User: The target is a DUF3006 domain-containing protein from unclassified Halobacteriales.

Target sequence: MVQCWLVERDYGSRNLITLVYATPDGEREHRKEIPVTAIRNGAVTVTAAKAIDETDLTAAADPDRYRQEIERLRDEHEPDDTL

Starting nanobody, numbered sequentially: QVQLVESGGGLVQAGGSLRLSCAASRSIWGIGLMGWYRQAPGKQRELVADISLDGSTEYADSVKGRFTIARDNAKNTAYLQMNSLKPEDTAVYYCNAFAYGRYFKFLWGQGTQVTVSS

Here is the predicted structure of the unmutated complex.
Amino acid sequence: MVQCWLVERDYGSRNLITLVYATPDGEREHRKEIPVTAIRNGAVTVTAAKAIDETDLTAAADPDRYRQEIERLRDEHEPDDTL
Amino acid sequence: QVQLVESGGGLVQAGGSLRLSCAASRSIWGIGLMGWYRQAPGKQRELVADISLDGSTEYADSVKGRFTIARDNAKNTAYLQMNSLKPEDTAVYYCNAFAYGRYFKFLWGQGTQVTVSS
Repeated sequence: MVQCWLVERDYGSRNLITLVYATPDGEREHRKEIPVTAIRNGAVTVTAAKAIDETDLTAAADPDRYRQEIERLRDEHEPDDTL
Repeated sequence: QVQLVESGGGLVQAGGSLRLSCAASRSIWGIGLMGWYRQAPGKQRELVADISLDGSTEYADSVKGRFTIARDNAKNTAYLQMNSLKPEDTAVYYCNAFAYGRYFKFLWGQGTQVTVSS
């Protein structure tokens, strides 16, 4: 399990939300789509950080940008803050 | 800063019509899924209708064929046309919308009363 930080969130036209959590070095990511209704009904909480199994991580799309975003997030948030 | 402003409720005879409106005030952020829930006294809040950004809609079975949801994306406003109203439709109707961008959460309106007399 690695603590990963929310570096991207995006809303798609089909009510799907993309969430990307990245490792602190910005090199690996977990990318997931969820229905926005999962937020409305409380099935998913969007937190600043999550523990993610290393086997679920893949190469990050934008490591340099993700490192910068994680630095900002850690300065502004506790890991379990809802964003 | 972003608020949902609801209007259009009231008292109507069975078989009548009402049109509800829900506008997102002064949002520089995107507004995604919009819709209505309703709650009658002593009952749980239930979905009435949703409309997504691309115009796709979903309706509760109890209102299909009678209610129509639409949206005007330029105004960040949704409309619920309620036809062939029944006493069972009496409830407080709550607008619901997902704000995205810097905000990333659902907003709820304060509710508007719809009363259908027999």

Model: All structures and changes in binding discussed here are computed, and none is confirmed by measurement.

User: What does L33Q+F104L do to the binder?

Model: It gives a predicted loss, so the starting design stays the incumbent. In CDR1, Gln33 keeps leucine's backbone hydrogen bond to target Tyr11 but trades nonpolar contact with target Val36 for a hydrogen bond to target Arg40. In CDR3, Leu104 leaves target Asp10 and reaches Val46. Binder Asp50 also loses its salt bridge to Arg40. Neither substitution can be blamed alone.

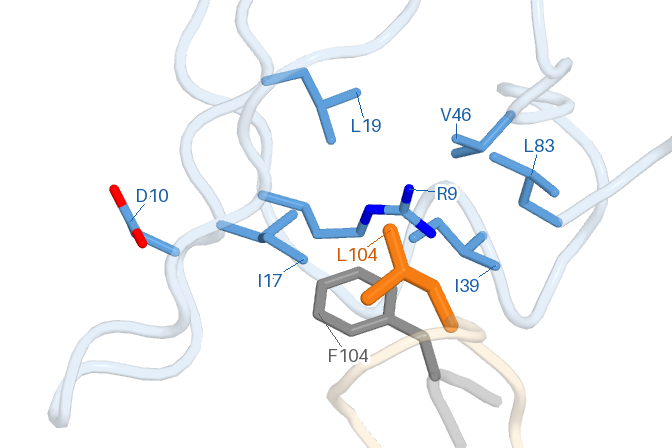
F104L near target Arg9, Ile17 and Val46, with the old side chain gray, the new one orange and target residues blue. Throughout, dashed lines are the polar contacts of just the one model drawn; some don't hold up in repeat predictions, and the text doesn't count them.

User: How about W29S+G101R?

Model: This pair is computed to be favorable and becomes the incumbent. Neither tryptophan nor serine at CDR1 position 29 holds onto the target. In CDR3, Gly101 grazes target Arg9, while Arg101 has no lasting partner. Binder Phe104 adds contact with target Leu19, but the contacts do not clearly explain the gain.

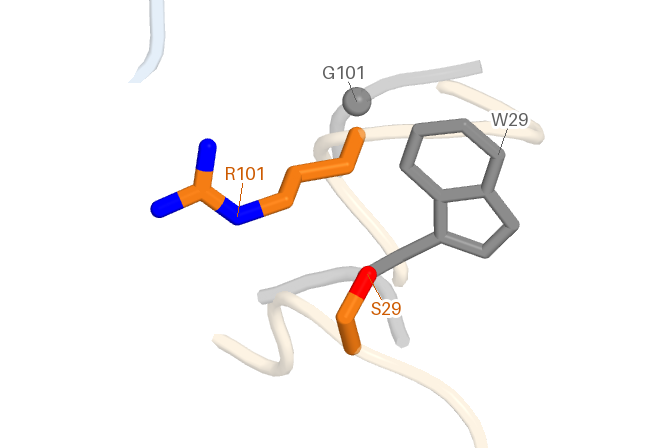
W29S+G101R, with no target residue close enough to draw.

User: And G32K+F98Y?

Model: The predicted loss is large, and both are dropped. Binder Gly32 lightly touches target Tyr11, while Phe98 in CDR3 sits against target Tyr11, Ile17, Val36 and Ile39. The variant cannot be placed reliably. A long lysine may crowd the interface, or the added hydroxyl may suit that hydrophobic patch poorly.

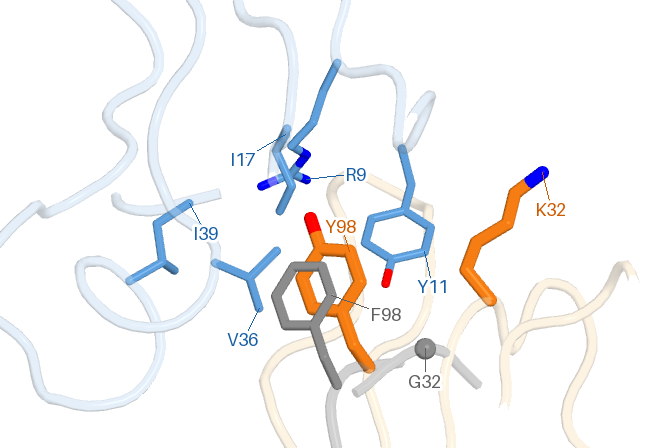
G32K+F98Y with target Tyr11, Ile17, Val36 and Ile39.

User: What does F104L do alone?

Model: It is predicted to be tolerated, with essentially no change, so the incumbent keeps Phe104. Leucine retains target Arg9 and Val46, gives up Asp10, Ile17 and Leu19, and reaches Leu83. Binder Arg101 gains a backbone hydrogen bond to Arg9, while binder Asn96 loses its bond to target Arg40. These changes may roughly cancel.

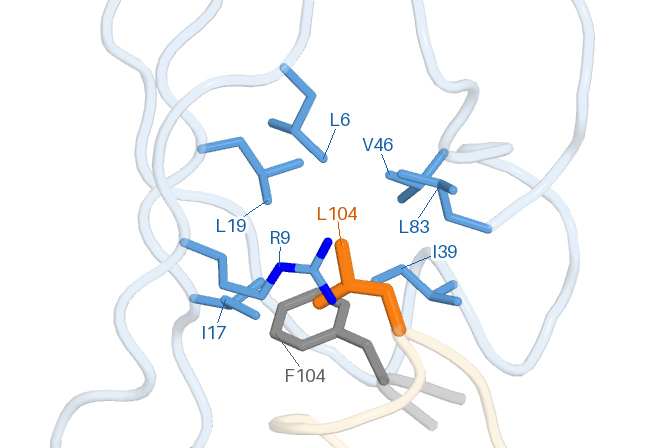
F104L among target Arg9, Ile17, Leu19, Val46 and Leu83.

User: What happens with S52T?

Model: It is computed to be unfavorable, so serine stays. Ser52 in CDR2 hydrogen-bonds to target Asn15, whereas threonine only rests against it. The extra methyl group may hinder a close fit.

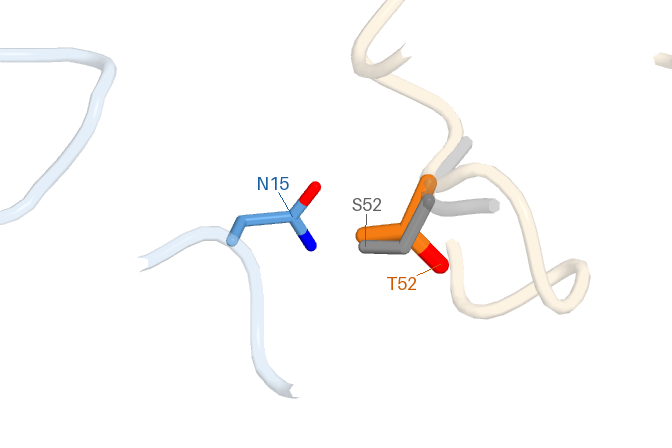
S52T beside target Asn15.

User: And S52N+L53I?

Model: This trial brings a predicted loss and is set aside. Binder Asn52 keeps a hydrogen bond to target Asn15 and also presses against it. Ile53 meets target Tyr11, where Leu53 only brushed Asn15. Added contact need not mean a better fit: bulk at 52 or branching near the backbone at 53 could strain CDR2.

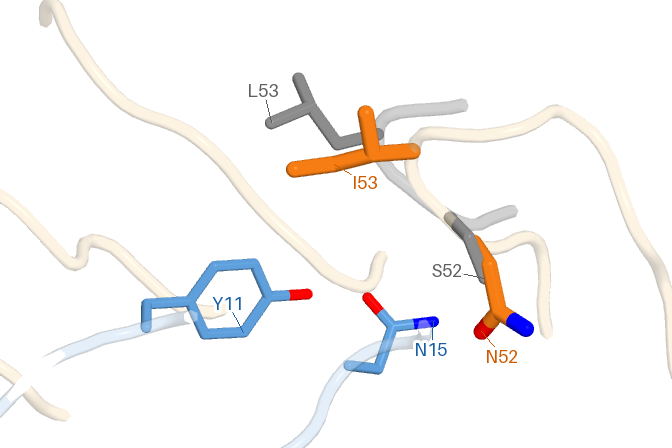
S52N+L53I with target Tyr11 and Asn15.

User: How does F98V+F104Y fare?

Model: It is predicted to be severely damaging, and the incumbent stands. Binder Val98 retains target Tyr11 and Val36 but loses Ile17 and Ile39. Binder Tyr104 picks up Ile39 while leaving target Asp10, Leu19 and Val46. Valine plausibly underfills the hydrophobic patch, although the tyrosine may contribute too.

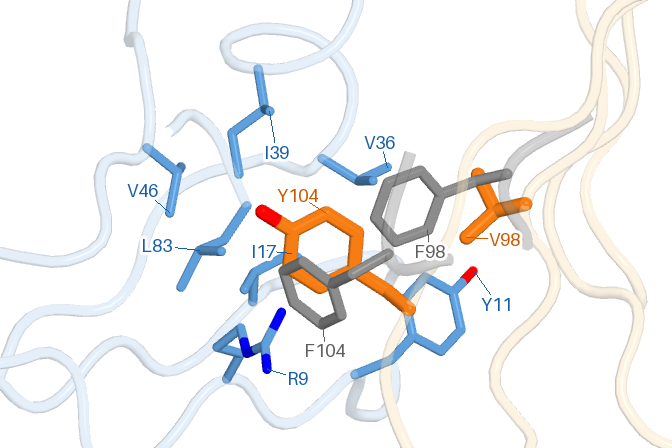
F98V+F104Y with target Arg9, Tyr11, Ile17, Val36 and Ile39.

User: What about F104M?

Model: A predicted loss leaves phenylalanine in place. Methionine reaches target Leu83 but gives up Asp10 and Leu19. Target Arg40 also loses its salt bridge with binder Asp50 and its hydrogen bond with binder Asn96, so part of the cost may lie away from the substitution.

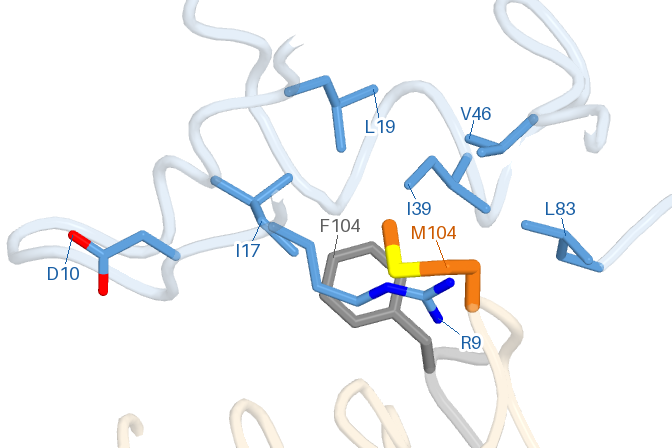
F104M near target Arg9, Asp10, Leu19 and Leu83.

User: What comes of L33D+D50S?

Model: The pair is computed to be strongly unfavorable and is discarded. In the incumbent, Leu33 lies against target Asn15 and Val36, and Asp50 in CDR2 pairs with target Arg40. No dependable arrangement emerges for the variant. Placing a charge beside a valine and removing an arginine's acidic partner could each be costly.

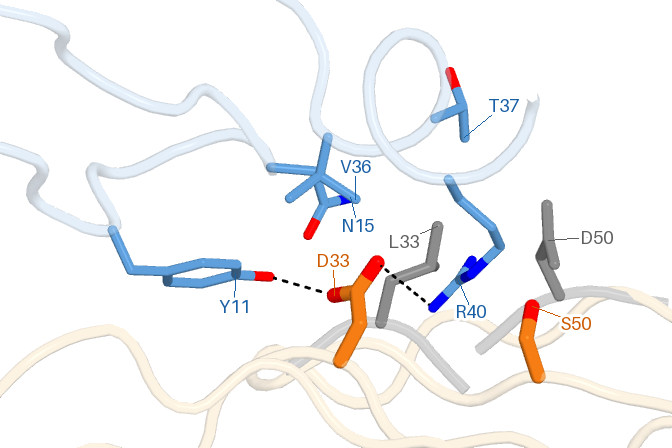
L33D+D50S with target Asn15, Val36 and Arg40.

User: And G30R+S52G?

Model: This is a predicted gain, making it the new incumbent. CDR1 position 30 has no persistent target contact before or after. Gly52 gives up serine's hydrogen bond to target Asn15, but binder Leu53 forms a backbone hydrogen bond to that residue, and binder Asp54 bonds to it too. Leu53 also meets target Tyr11. Glycine may let CDR2 settle more comfortably, though its effect is not isolated.

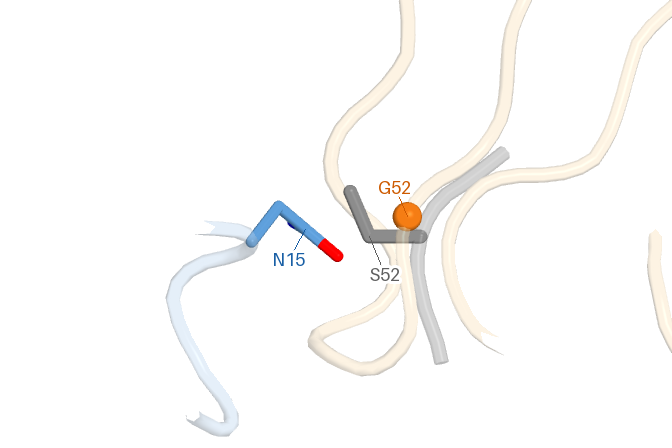
S52G beside target Asn15.

User: What does G32R+Y103F give?

Model: It gives a large predicted loss, so neither is kept. Binder Gly32 skims target Tyr11, and Tyr103 in CDR3 has no stable target partner. The variant's placement is too uncertain to read new contacts. Crowding at position 32 would fit the earlier lysine result, but remains an inference.

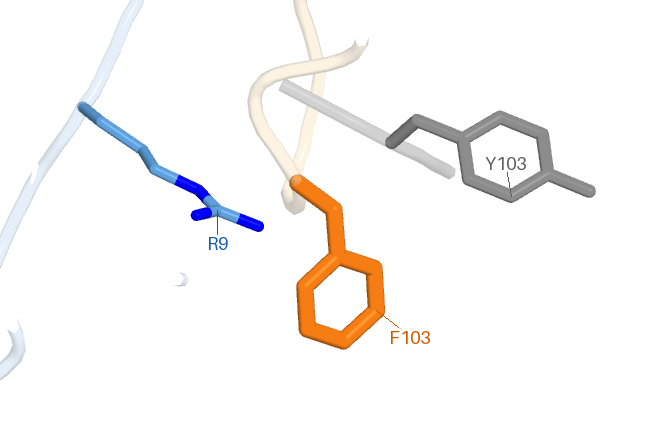
Y103F near target Arg9, with the variant laid onto the earlier design's pose.

User: How about L33F?

Model: It is predicted to be damaging, and Leu33 stays. Phenylalanine preserves the backbone hydrogen bond to target Tyr11 and the contact with Val36, while adding target Asn15, Thr37 and Arg40. These contacts do not explain the loss, a reminder that touching more of the target is no guarantee.

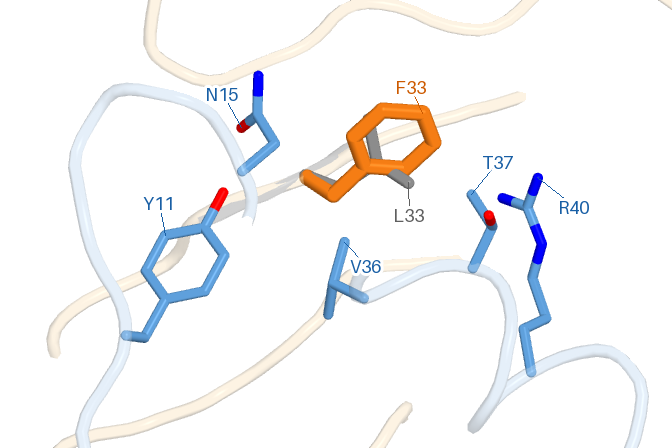
L33F with target Tyr11, Asn15, Val36, Thr37 and Arg40.

User: What does F104L do on the present incumbent?

Model: Here it is predicted to be advantageous and is carried forward. Leucine keeps target Arg9 and exchanges Asp10 and Ile17 for Ile39 and Leu83. Binder Phe98 regains Ile17, and binder Asp54 hydrogen-bonds to the backbone of target Arg14, although binder Asp50 loses its salt bridge. The same substitution was neutral before G30R+S52G, so its value appears to depend on the other loops.

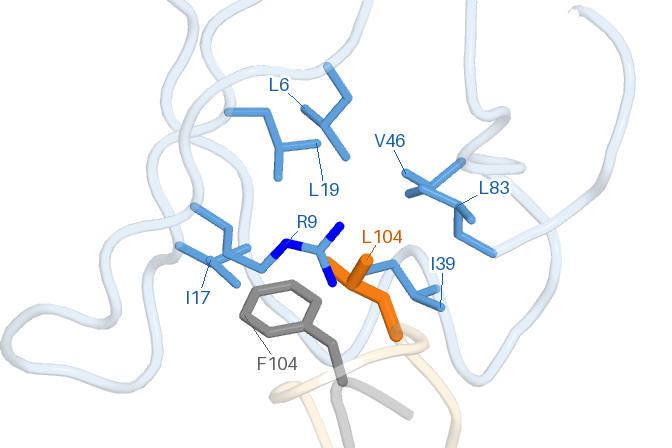
F104L among target Arg9, Ile17, Ile39 and Leu83.

User: And G32Q+L53F?

Model: The computed result is highly unfavorable, leaving the incumbent unchanged. Binder Gly32 and Leu53 both border target Tyr11, and the variant finds no convincing binding position. Enlarging either residue could crowd that tyrosine.

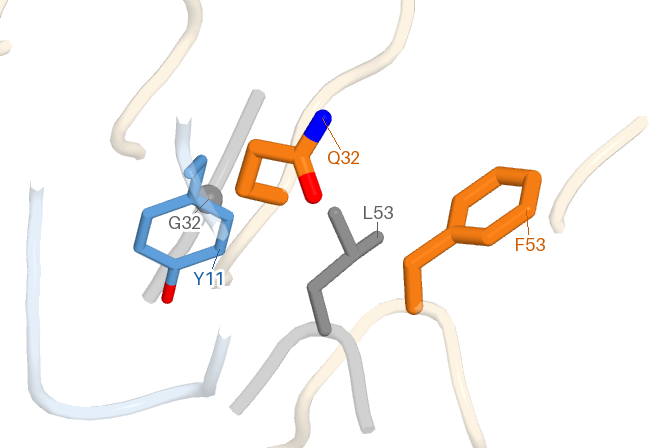
G32Q+L53F around target Tyr11.

User: What happens with F98L?

Model: The predicted loss is large, so Phe98 stays. Like valine, leucine holds target Tyr11 and Val36 but misses Ile17 and Ile39. Binder Leu33 also loses target Asn15 and Val36, and new polar links from binder Asp50 and Ser56 to target Arg14 do not compensate. This single substitution suggests that the patch needs the ring's reach and flat shape as well as its hydrophobicity.

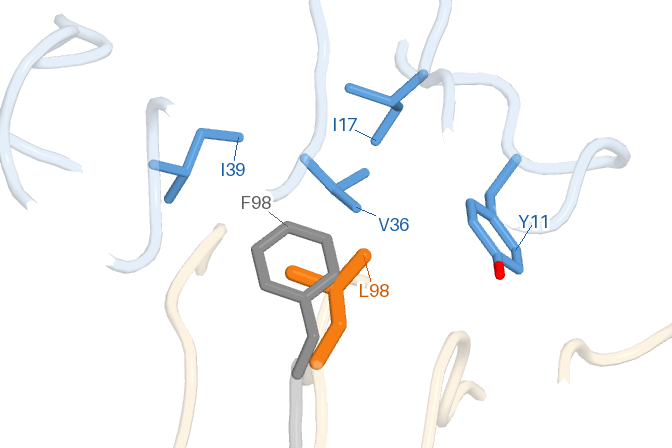
F98L facing target Tyr11, Ile17, Val36 and Ile39.

User: How does G52S+F98I fare?

Model: It is predicted to be very damaging and is not adopted. It restores serine where binder Gly52 just reaches target Asn15, and removes the binder ring spanning the hydrophobic patch. No trustworthy complex is available to show new contacts. F98L makes ring loss the likelier cause, but serine may share the cost.

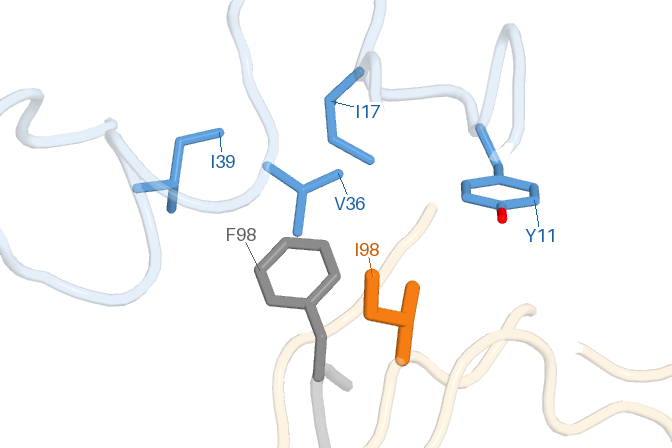
F98I with target Tyr11, Ile17, Val36 and Ile39.

User: Which design is best overall, and what does this target want?

Model: The best carries W29S+G30R+S52G+G101R+F104L, with a large predicted gain over the start and a confidently modelled interface.

Final sequence: QVQLVESGGGLVQAGGSLRLSCAASRSISRIGLMGWYRQAPGKQRELVADIGLDGSTEYADSVKGRFTIARDNAKNTAYLQMNSLKPEDTAVYYCNAFAYRRYLKFLWGQGTQVTVSS

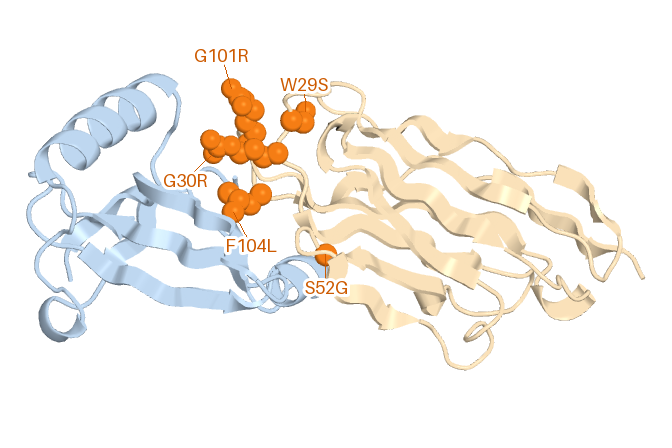
The final complex, with the target pale blue, the binder pale orange and side chains that differ from the start as orange spheres.

The predictions favor phenylalanine at binder position 98, spanning target Tyr11, Ile17, Val36 and Ile39. Binder Leu33, Leu53, Tyr100 and Phe106 add aliphatic and aromatic packing around that patch. Leucine at 104 meets target Arg9, Ile39 and Leu83, but is favored only once G30R+S52G is present.

Polar contacts complete the modelled interface. Binder Tyr37 in the framework and Asn96 hydrogen-bond to target Arg40, binder Asp54 bonds to the backbone of target Arg14, and binder Arg101 and Arg102 make backbone hydrogen bonds to target Arg9.

The predictions lean toward glycine at binder positions 32 and 52, though most of that evidence comes from paired substitutions. They disfavor smaller aliphatic residues at 98, phenylalanine at 33, threonine at 52 and methionine at 104. Tyrosine at 98 and polar residues at 33 also look unpromising, but appear only in pairs.